# Substitutions in a nanobody against a DUF4143 domain-containing protein

Target, a DUF4143 domain-containing protein: MPKIYINDSGLASNLVSFSSDTGKFMENLVFLELKKKELAGISEVYYWKDYQSKEIDFVVREDLRIKQLIQVTHANARDEIEKREIKTLLKASKELACKNLLVITWDYEDEESTEGKKIKFIPL

Starting nanobody (both chains numbered sequentially): QVQLVESGGGVVQAGGSLRLSCAASGSGFSIEVWAWYRQAPGNVRRLVAAIGSSTGKTNYEDSVRGRFTISRDNAENTVSLQMNSLKPEDTAIYYCNVRYTRGNTRILYTSWGQGTQVTVSS

Backbone model:
Amino acid sequence: MPKIYINDSGLASNLVSFSSDTGKFMENLVFLELKKKELAGISEVYYWKDYQSKEIDFVVREDLRIKQLIQVTHANARDEIEKREIKTLLKASKELACKNLLVITWDYEDEESTEGKKIKFIPL
Amino acid sequence: QVQLVESGGGVVQAGGSLRLSCAASGSGFSIEVWAWYRQAPGNVRRLVAAIGSSTGKTNYEDSVRGRFTISRDNAENTVSLQMNSLKPEDTAIYYCNVRYTRGNTRILYTSWGQGTQVTVSS
Repeated sequence: MPKIYINDSGLASNLVSFSSDTGKFMENLVFLELKKKELAGISEVYYWKDYQSKEIDFVVREDLRIKQLIQVTHANARDEIEKREIKTLLKASKELACKNLLVITWDYEDEESTEGKKIKFIPL
Repeated sequence: QVQLVESGGGVVQAGGSLRLSCAASGSGFSIEVWAWYRQAPGNVRRLVAAIGSSTGKTNYEDSVRGRFTISRDNAENTVSLQMNSLKPEDTAIYYCNVRYTRGNTRILYTSWGQGTQVTVSS
């Protein structure tokens, strides 16, 4: 089941932007795909937060191993991806011992190496 | 937060054996996976062995398969690594690692031990 989440702050302020709405749409699509694999018994989907409220959107576990870390962001170019999103992904990579780092974007495809770790950018 | 205390490291001659232990303390957690990692000087930390807490399923790095055995004791909240036929290339700092959850959430947490030195002399 897709997670439908109404943010009290967004509703109260009426400050939900087009970019924010599209970001939630992208997250829901990714969640549905990950959930299909979980229901098929292939993997399990989790979340990750650190104590400073930094988050990774999805953590994919396969058996004993963390298979992949996924950030989802509404971006069409590299400079639209905030530095802290990459920094958080690298922190989670270290904490969860996972080197398979994916950023799902709207319309940006690339691959870069940072701190000896490879990050893939793949359009939705 | 789960706290981990490792023990059992030391200096041993090639061909010898060591047994590492790690105890988890704290409350309100469910351990999903125990693991041992190691880090040799100038290298990255790498997985050595892992064991699923409830299933007992194991996974080993190829270079230690057949020589090392990971086991856990759920009643004592401990994990052990029996290391036989040790080689100089096994020299490293060994770290205990756990992945756990709290309550019924899908939020993963991790804890790392401080590490214990294993030195294998030839």

All structures here, and every verdict on whether binding rises, falls or holds, are computed rather than measured.

## 1. L108->V and T110->R

In the starting nanobody, our template, CDR3 residue L108 lies against target Y46 and pairs its backbone with target Y47. T110 hydrogen-bonds to target E95 and touches L96. Together, L108->V and T110->R are predicted to destabilize the complex greatly. The mutant has no reliable modelled placement, so its contacts cannot tell us which substitution is responsible.

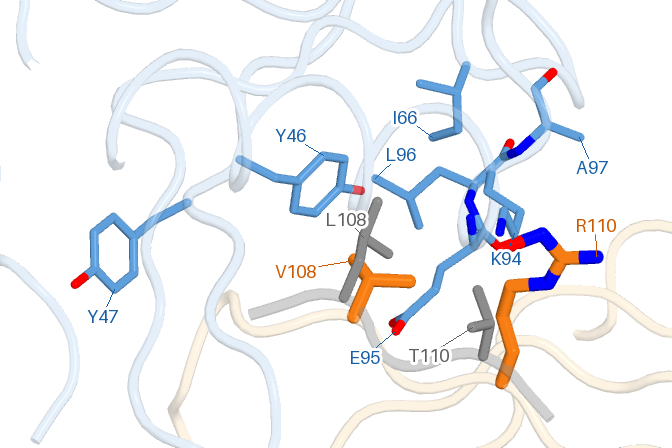
L108->V and T110->R near target Y46, Y47, E95 and L96, with old side chains gray, new ones orange and target residues blue. Dashes in these pictures mark polar contacts in a single prediction; the description keeps to bonds found in a majority of the models.

## 2. Y100->R

Y100, in CDR3, only grazes target Y51. Arginine here is predicted to stabilize the complex greatly, and it enters the template.

R100 has no lasting target contact itself. Elsewhere, framework V44 and L47 now meet target K99 and R65, respectively, and binder N59 bonds to the target D63 backbone, while T110 loses its bond to target E95. The benefit is probably indirect, perhaps through loop conformation or overall charge.

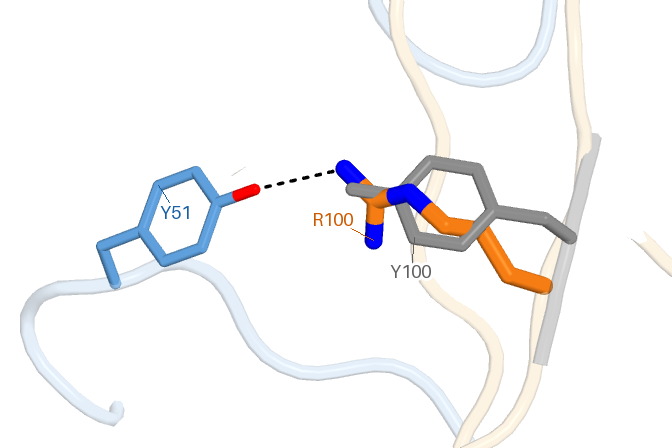
Y100->R beside target Y51.

## 3. T110->Y

Binder T110 now just brushes target E95 and L96. Tyrosine is predicted to destabilize the complex severely, so threonine stays. The ring reaches target I66 and L96, but binder R99 loses its hold on I66. A large side chain here may crowd out existing contacts.

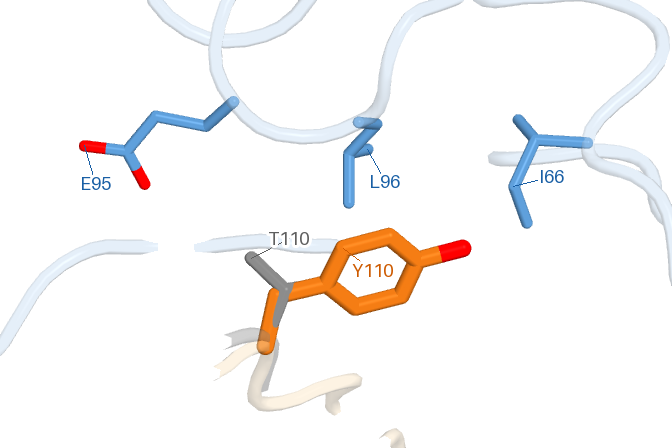
T110->Y with target I66, E95 and L96.

## 4. N59->D and R106->Q

N59, in CDR2, bonds to the target D63 backbone. R106, in CDR3, forms a salt bridge with target E38 despite the nearby positive K35, bonds to the V45 backbone, lies across Y46 and Y47, and pairs its own backbone with Y47. The prediction is strong destabilization, and the mutant is set aside.

Q106 retains only the Y47 contacts, while D59 rests against target L64 and forms a salt bridge with R65. Shorter, uncharged glutamine probably gives up more than that new ion pair returns.

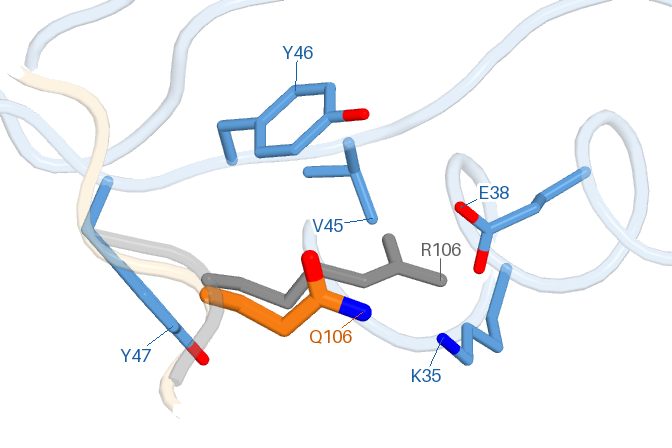
R106->Q among target K35, E38, V45, Y46 and Y47.

## 5. R100->E and R106->F

Binder R100 has no regular partner, whereas R106 spans the target's E38 helix and V45–Y47 strand. Replacing both is predicted to destabilize the complex greatly, so the arginines remain.

E100 also finds no partner, and F106 keeps just the backbone bond to target Y47. The ring apparently cannot replace arginine's polar network, though the charge reversal at 100 may contribute.

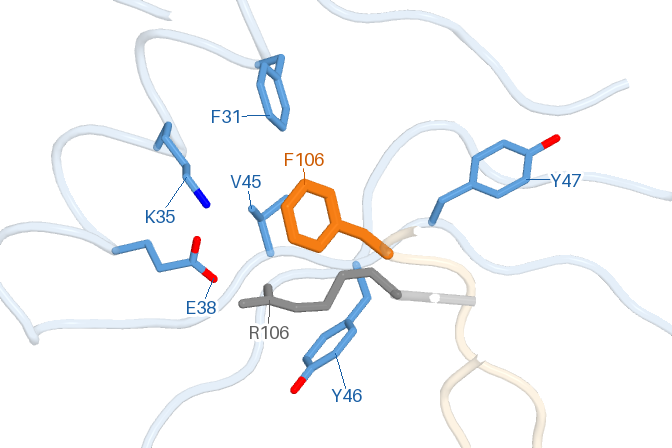
R106->F with target F31, E38, Y46 and Y47.

## 6. K57->I

In this template, CDR2 residue K57 makes only glancing contact with target L64. A large destabilization is predicted for isoleucine, and lysine is retained.

I57 settles against L64 and binder T110 regains its bond to target E95, but binder V44, L47 and A50 lose contact with target K99, R65 and L64, respectively. The local hydrophobic gain may come at the price of a shifted pose.

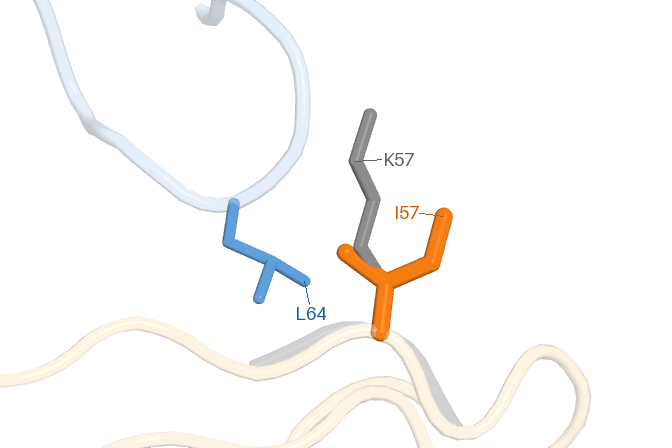
K57->I beside target L64, with the old binder superposed on the new pose.

## 7. Y109->R and T110->A

In CDR3, Y109 has no persistent target contact, and T110 skims target E95 and L96. This pair is predicted to stabilize the complex, and both substitutions carry forward.

R109 lies against target W48, D50 and Y51, bonds to the K49 backbone and forms a salt bridge with E95. A110 touches E95 and bonds to it through its own backbone. Arginine's reach and charge seem suited to linking this strand and helix, perhaps with alanine making room, but their contributions are not separated.

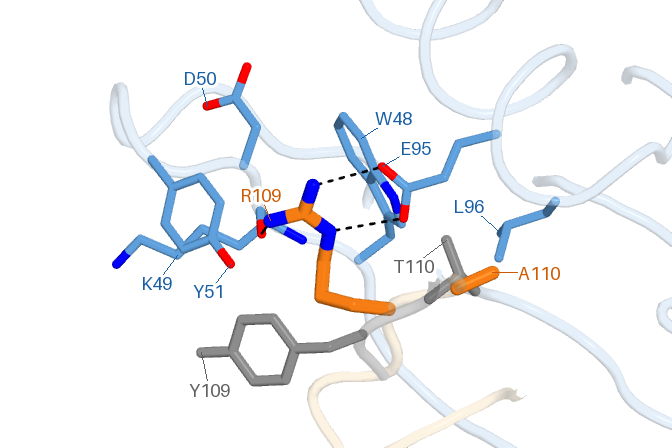
Y109->R and T110->A with target W48, K49, D50, Y51 and E95.

## 8. E32->I and R99->L

E32, in CDR1, hydrogen-bonds to target Y46. R99, in CDR3, bonds to the target L64 backbone and touches I66. The two substitutions are predicted to stabilize the complex, and the mutant becomes the template.

I32 rests on target Y46 and R61, and L99 keeps the I66 contact, now joined by binder L108. Binder K57 gains a salt bridge with target D63 as N59 loses its bond there. Better nonpolar coverage of Y46 and I66 plausibly outweighs the lost hydrogen bonds.

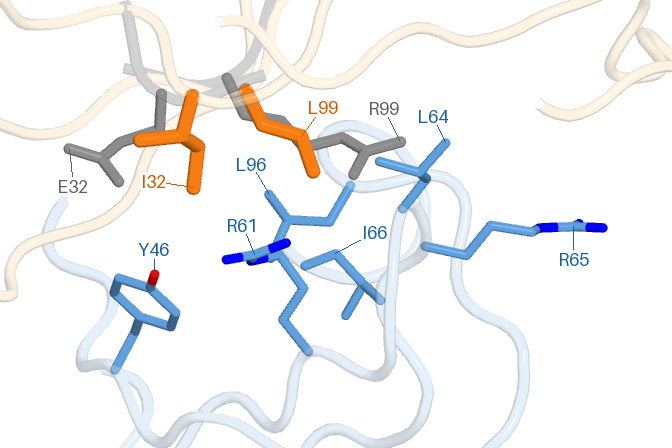
E32->I and R99->L with target Y46, R61, L64 and I66.

## 9. R109->G and A110->T

Binder R109 links target W48, K49 and D50 to E95, while A110 bonds to E95 and touches L96. This mutant is predicted to destabilize the complex sharply and is dropped.

G109 scarcely reaches the target, although T110 bonds to the E95 backbone. Framework contacts with target A97 and R65 also disappear. Loss of the arginine network is the likeliest cause, possibly compounded by glycine's flexibility.

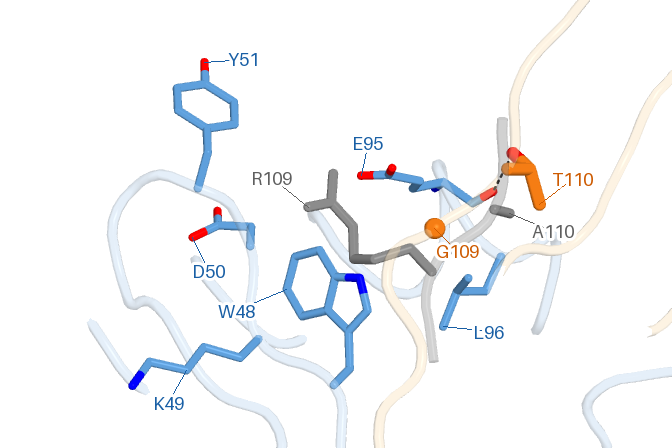
R109->G and A110->T near target W48, D50, E95 and L96.

## 10. L99->D and R109->W

Binder L99 covers target I66, and R109 pairs with target E95 beside W48. Here the computed outcome is a major destabilization, leaving the template unchanged.

D99 trades I66 for a salt bridge with target R61, and W109 keeps only the bond to the target K49 backbone. Binder I32 also leaves target Y46. A carboxylate probably suits the nonpolar patch poorly, and tryptophan cannot supply the charge that complements E95.

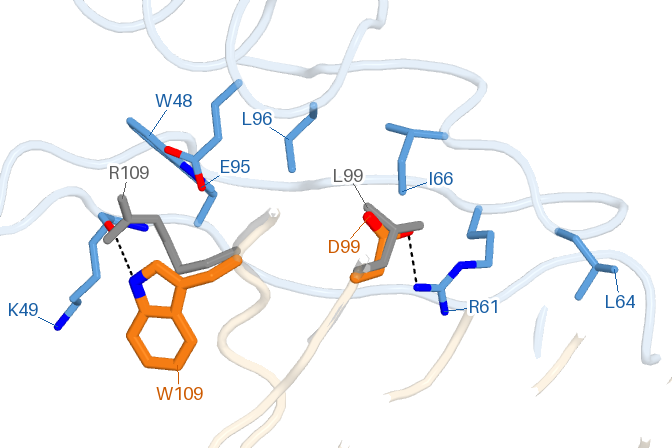
L99->D and R109->W with target W48, K49, R61, I66 and E95.

## 11. R109->Y and A110->V

Binder R109 and A110 both engage target E95, through a salt bridge and a backbone hydrogen bond, respectively. Tyrosine and valine are predicted to destabilize the complex greatly, and neither is kept.

Y109 makes no consistent contact, and V110 touches E95 without the hydrogen bond. Again an aromatic ring seems a poor stand-in for arginine, though valine's branching may also interfere.

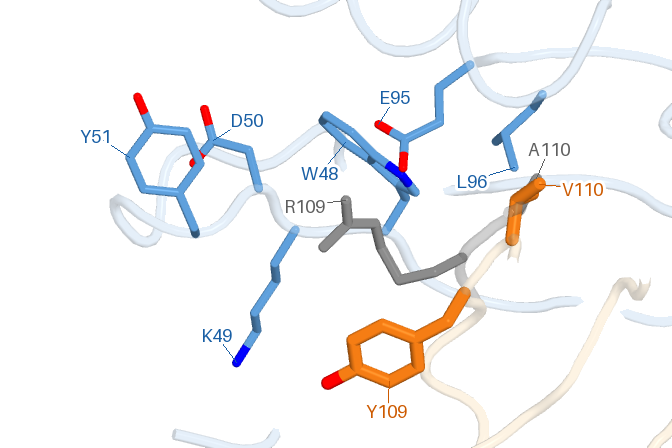
R109->Y and A110->V near target W48, D50, E95 and L96.

## 12. V33->I and L99->R

V33, in CDR1, touches target L64, and binder L99 sits on target I66. Predicted stability is essentially unchanged, so the template stands.

I33 reaches target R61 as well as L64. R99 retains I66 and bonds to the target L96 backbone. Arginine's aliphatic stem may do leucine's job, which cautions against crediting leucine alone for mutant 8.

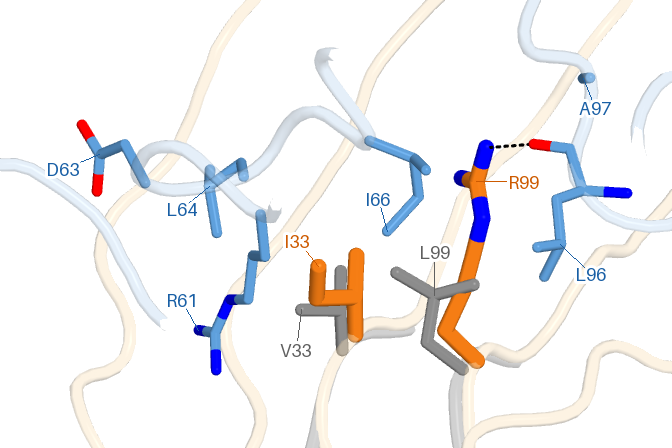
V33->I and L99->R with target R61, L64, I66 and L96.

## 13. V33->Q and L99->I

The same binder residues, resting on target L64 and I66, now become glutamine and isoleucine. This is predicted to leave stability about level, and neither substitution is adopted.

Q33 still touches L64 and adds hydrogen bonds to its backbone and to target R61, while I99 maintains the I66 contact. Binder K57 loses its salt bridge with target D63, so gains and losses may cancel.

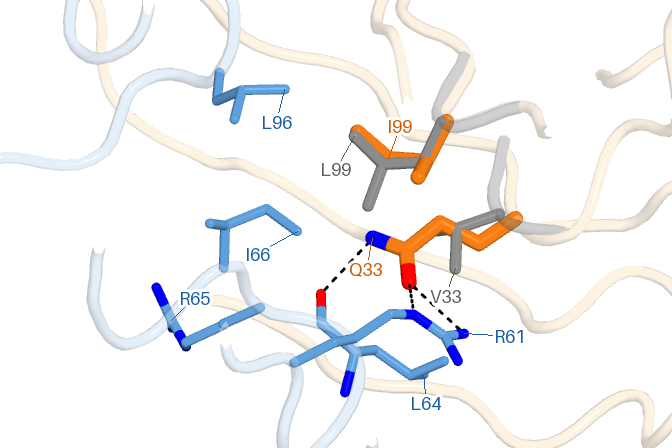
V33->Q and L99->I with target R61, L64 and I66.

## 14. G52->P and N59->D

Both CDR2 residues lie at the fringe of target L64. The mutant is predicted to be about as stable as the template, which stays.

P52 presses against L64, D59 only skirts target L64 and R65, and binder K57 releases target D63. Tolerance of D59 here points toward R106->Q as the problem in mutant 4, although the backgrounds differ.

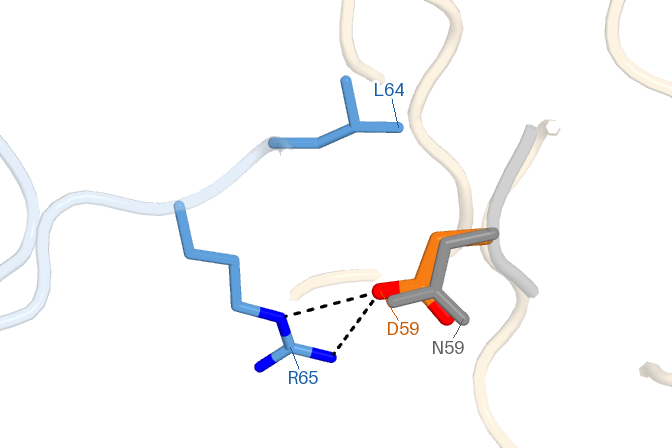
N59->D beside target L64 and R65.

## 15. G52->A and R102->Y

Binder G52 grazes target L64, and R102, in CDR3, grazes target K49. No appreciable change in stability is predicted, and the template is retained. A52 remains marginal at L64 and Y102 merely brushes target Y51, suggesting that neither position bears much load.

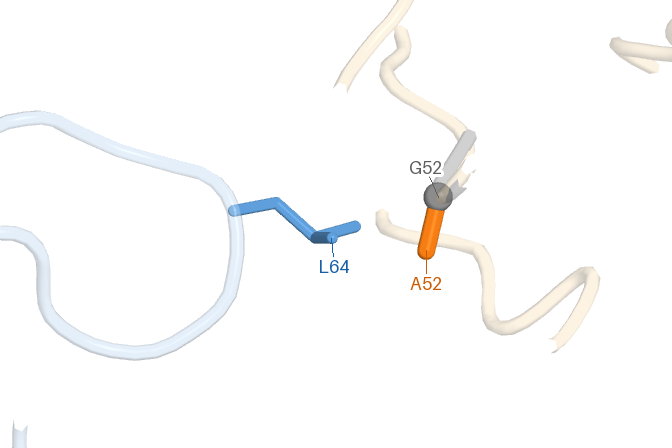
G52->A beside target L64.

## 16. N59->I and A110->P

Binder N59 hardly meets target L64, whereas A110 bonds through its backbone to target E95. These substitutions are predicted to destabilize the complex severely and are discarded.

I59 contacts target L64 and R65. P110 still touches E95 and L96, but the hydrogen bond is gone, and binder R109 loses packing against target W48 and E95. Proline's rigid ring and missing amide hydrogen offer a likely explanation, without excluding a cost from I59.

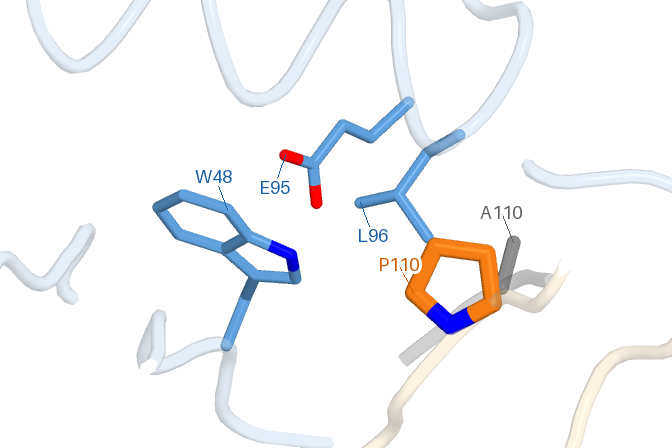
A110->P with target W48, E95 and L96.

## 17. V33->P and T101->Y

Binder V33 contacts target L64, and T101, in CDR3, contacts target Y46. The pair is predicted to destabilize the complex and is not carried forward.

P33 only just reaches L64, Y101 has no settled contact, and binder L108 leaves target I66. Thinner packing probably explains the result, and either substitution could be responsible.

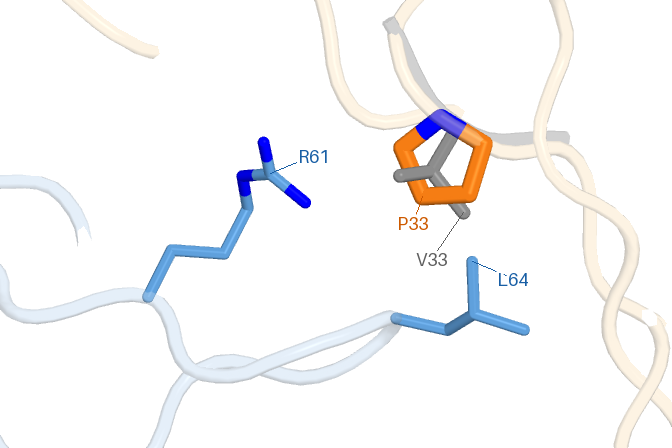
V33->P near target R61 and L64.

## What this target wants from a binder

The best design is mutant 8, carrying E32->I, R99->L, Y100->R, Y109->R and T110->A. Its interface is confidently modelled, and its complex is predicted to be far more stable than the starting one.

Final sequence: QVQLVESGGGVVQAGGSLRLSCAASGSGFSIIVWAWYRQAPGNVRRLVAAIGSSTGKTNYEDSVRGRFTISRDNAENTVSLQMNSLKPEDTAIYYCNVLRTRGNTRILRASWGQGTQVTVSS

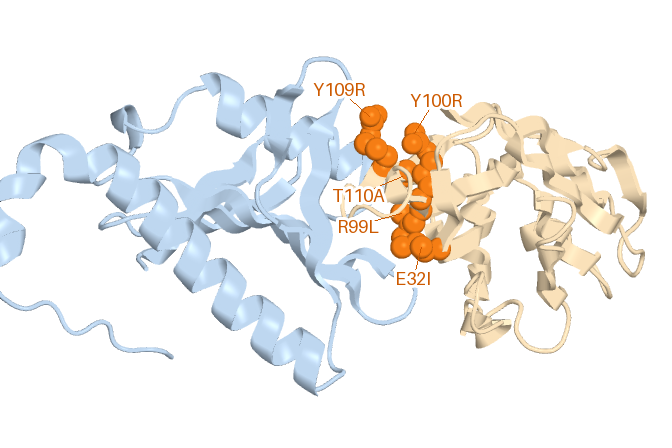
The final complex, with the target pale blue, the binder pale orange and side chains that differ from the start as orange spheres.

The predictions favor a CDR3 that pairs its backbone with target Y47 through binder positions 106 and 108, and places arginines at 106 and 109 to reach target E38 and E95. Position 110 does best as alanine, small and able to hydrogen-bond through its backbone. Arginine at 100 and lysine at 57 are also favored, for reasons their direct contacts do not settle.

Target Y46, L64 and I66 favor aliphatic cover, supplied by binder I32, V33, L99 and L108. There is some latitude here: in the pairs tried, position 33 accepts isoleucine or glutamine, and 99 accepts arginine or isoleucine.

The predictions argue against replacing R106 or R109, bulk or proline at 110, aspartate at 99, isoleucine at 57, and P33 combined with Y101, though most of these warnings come from double substitutions.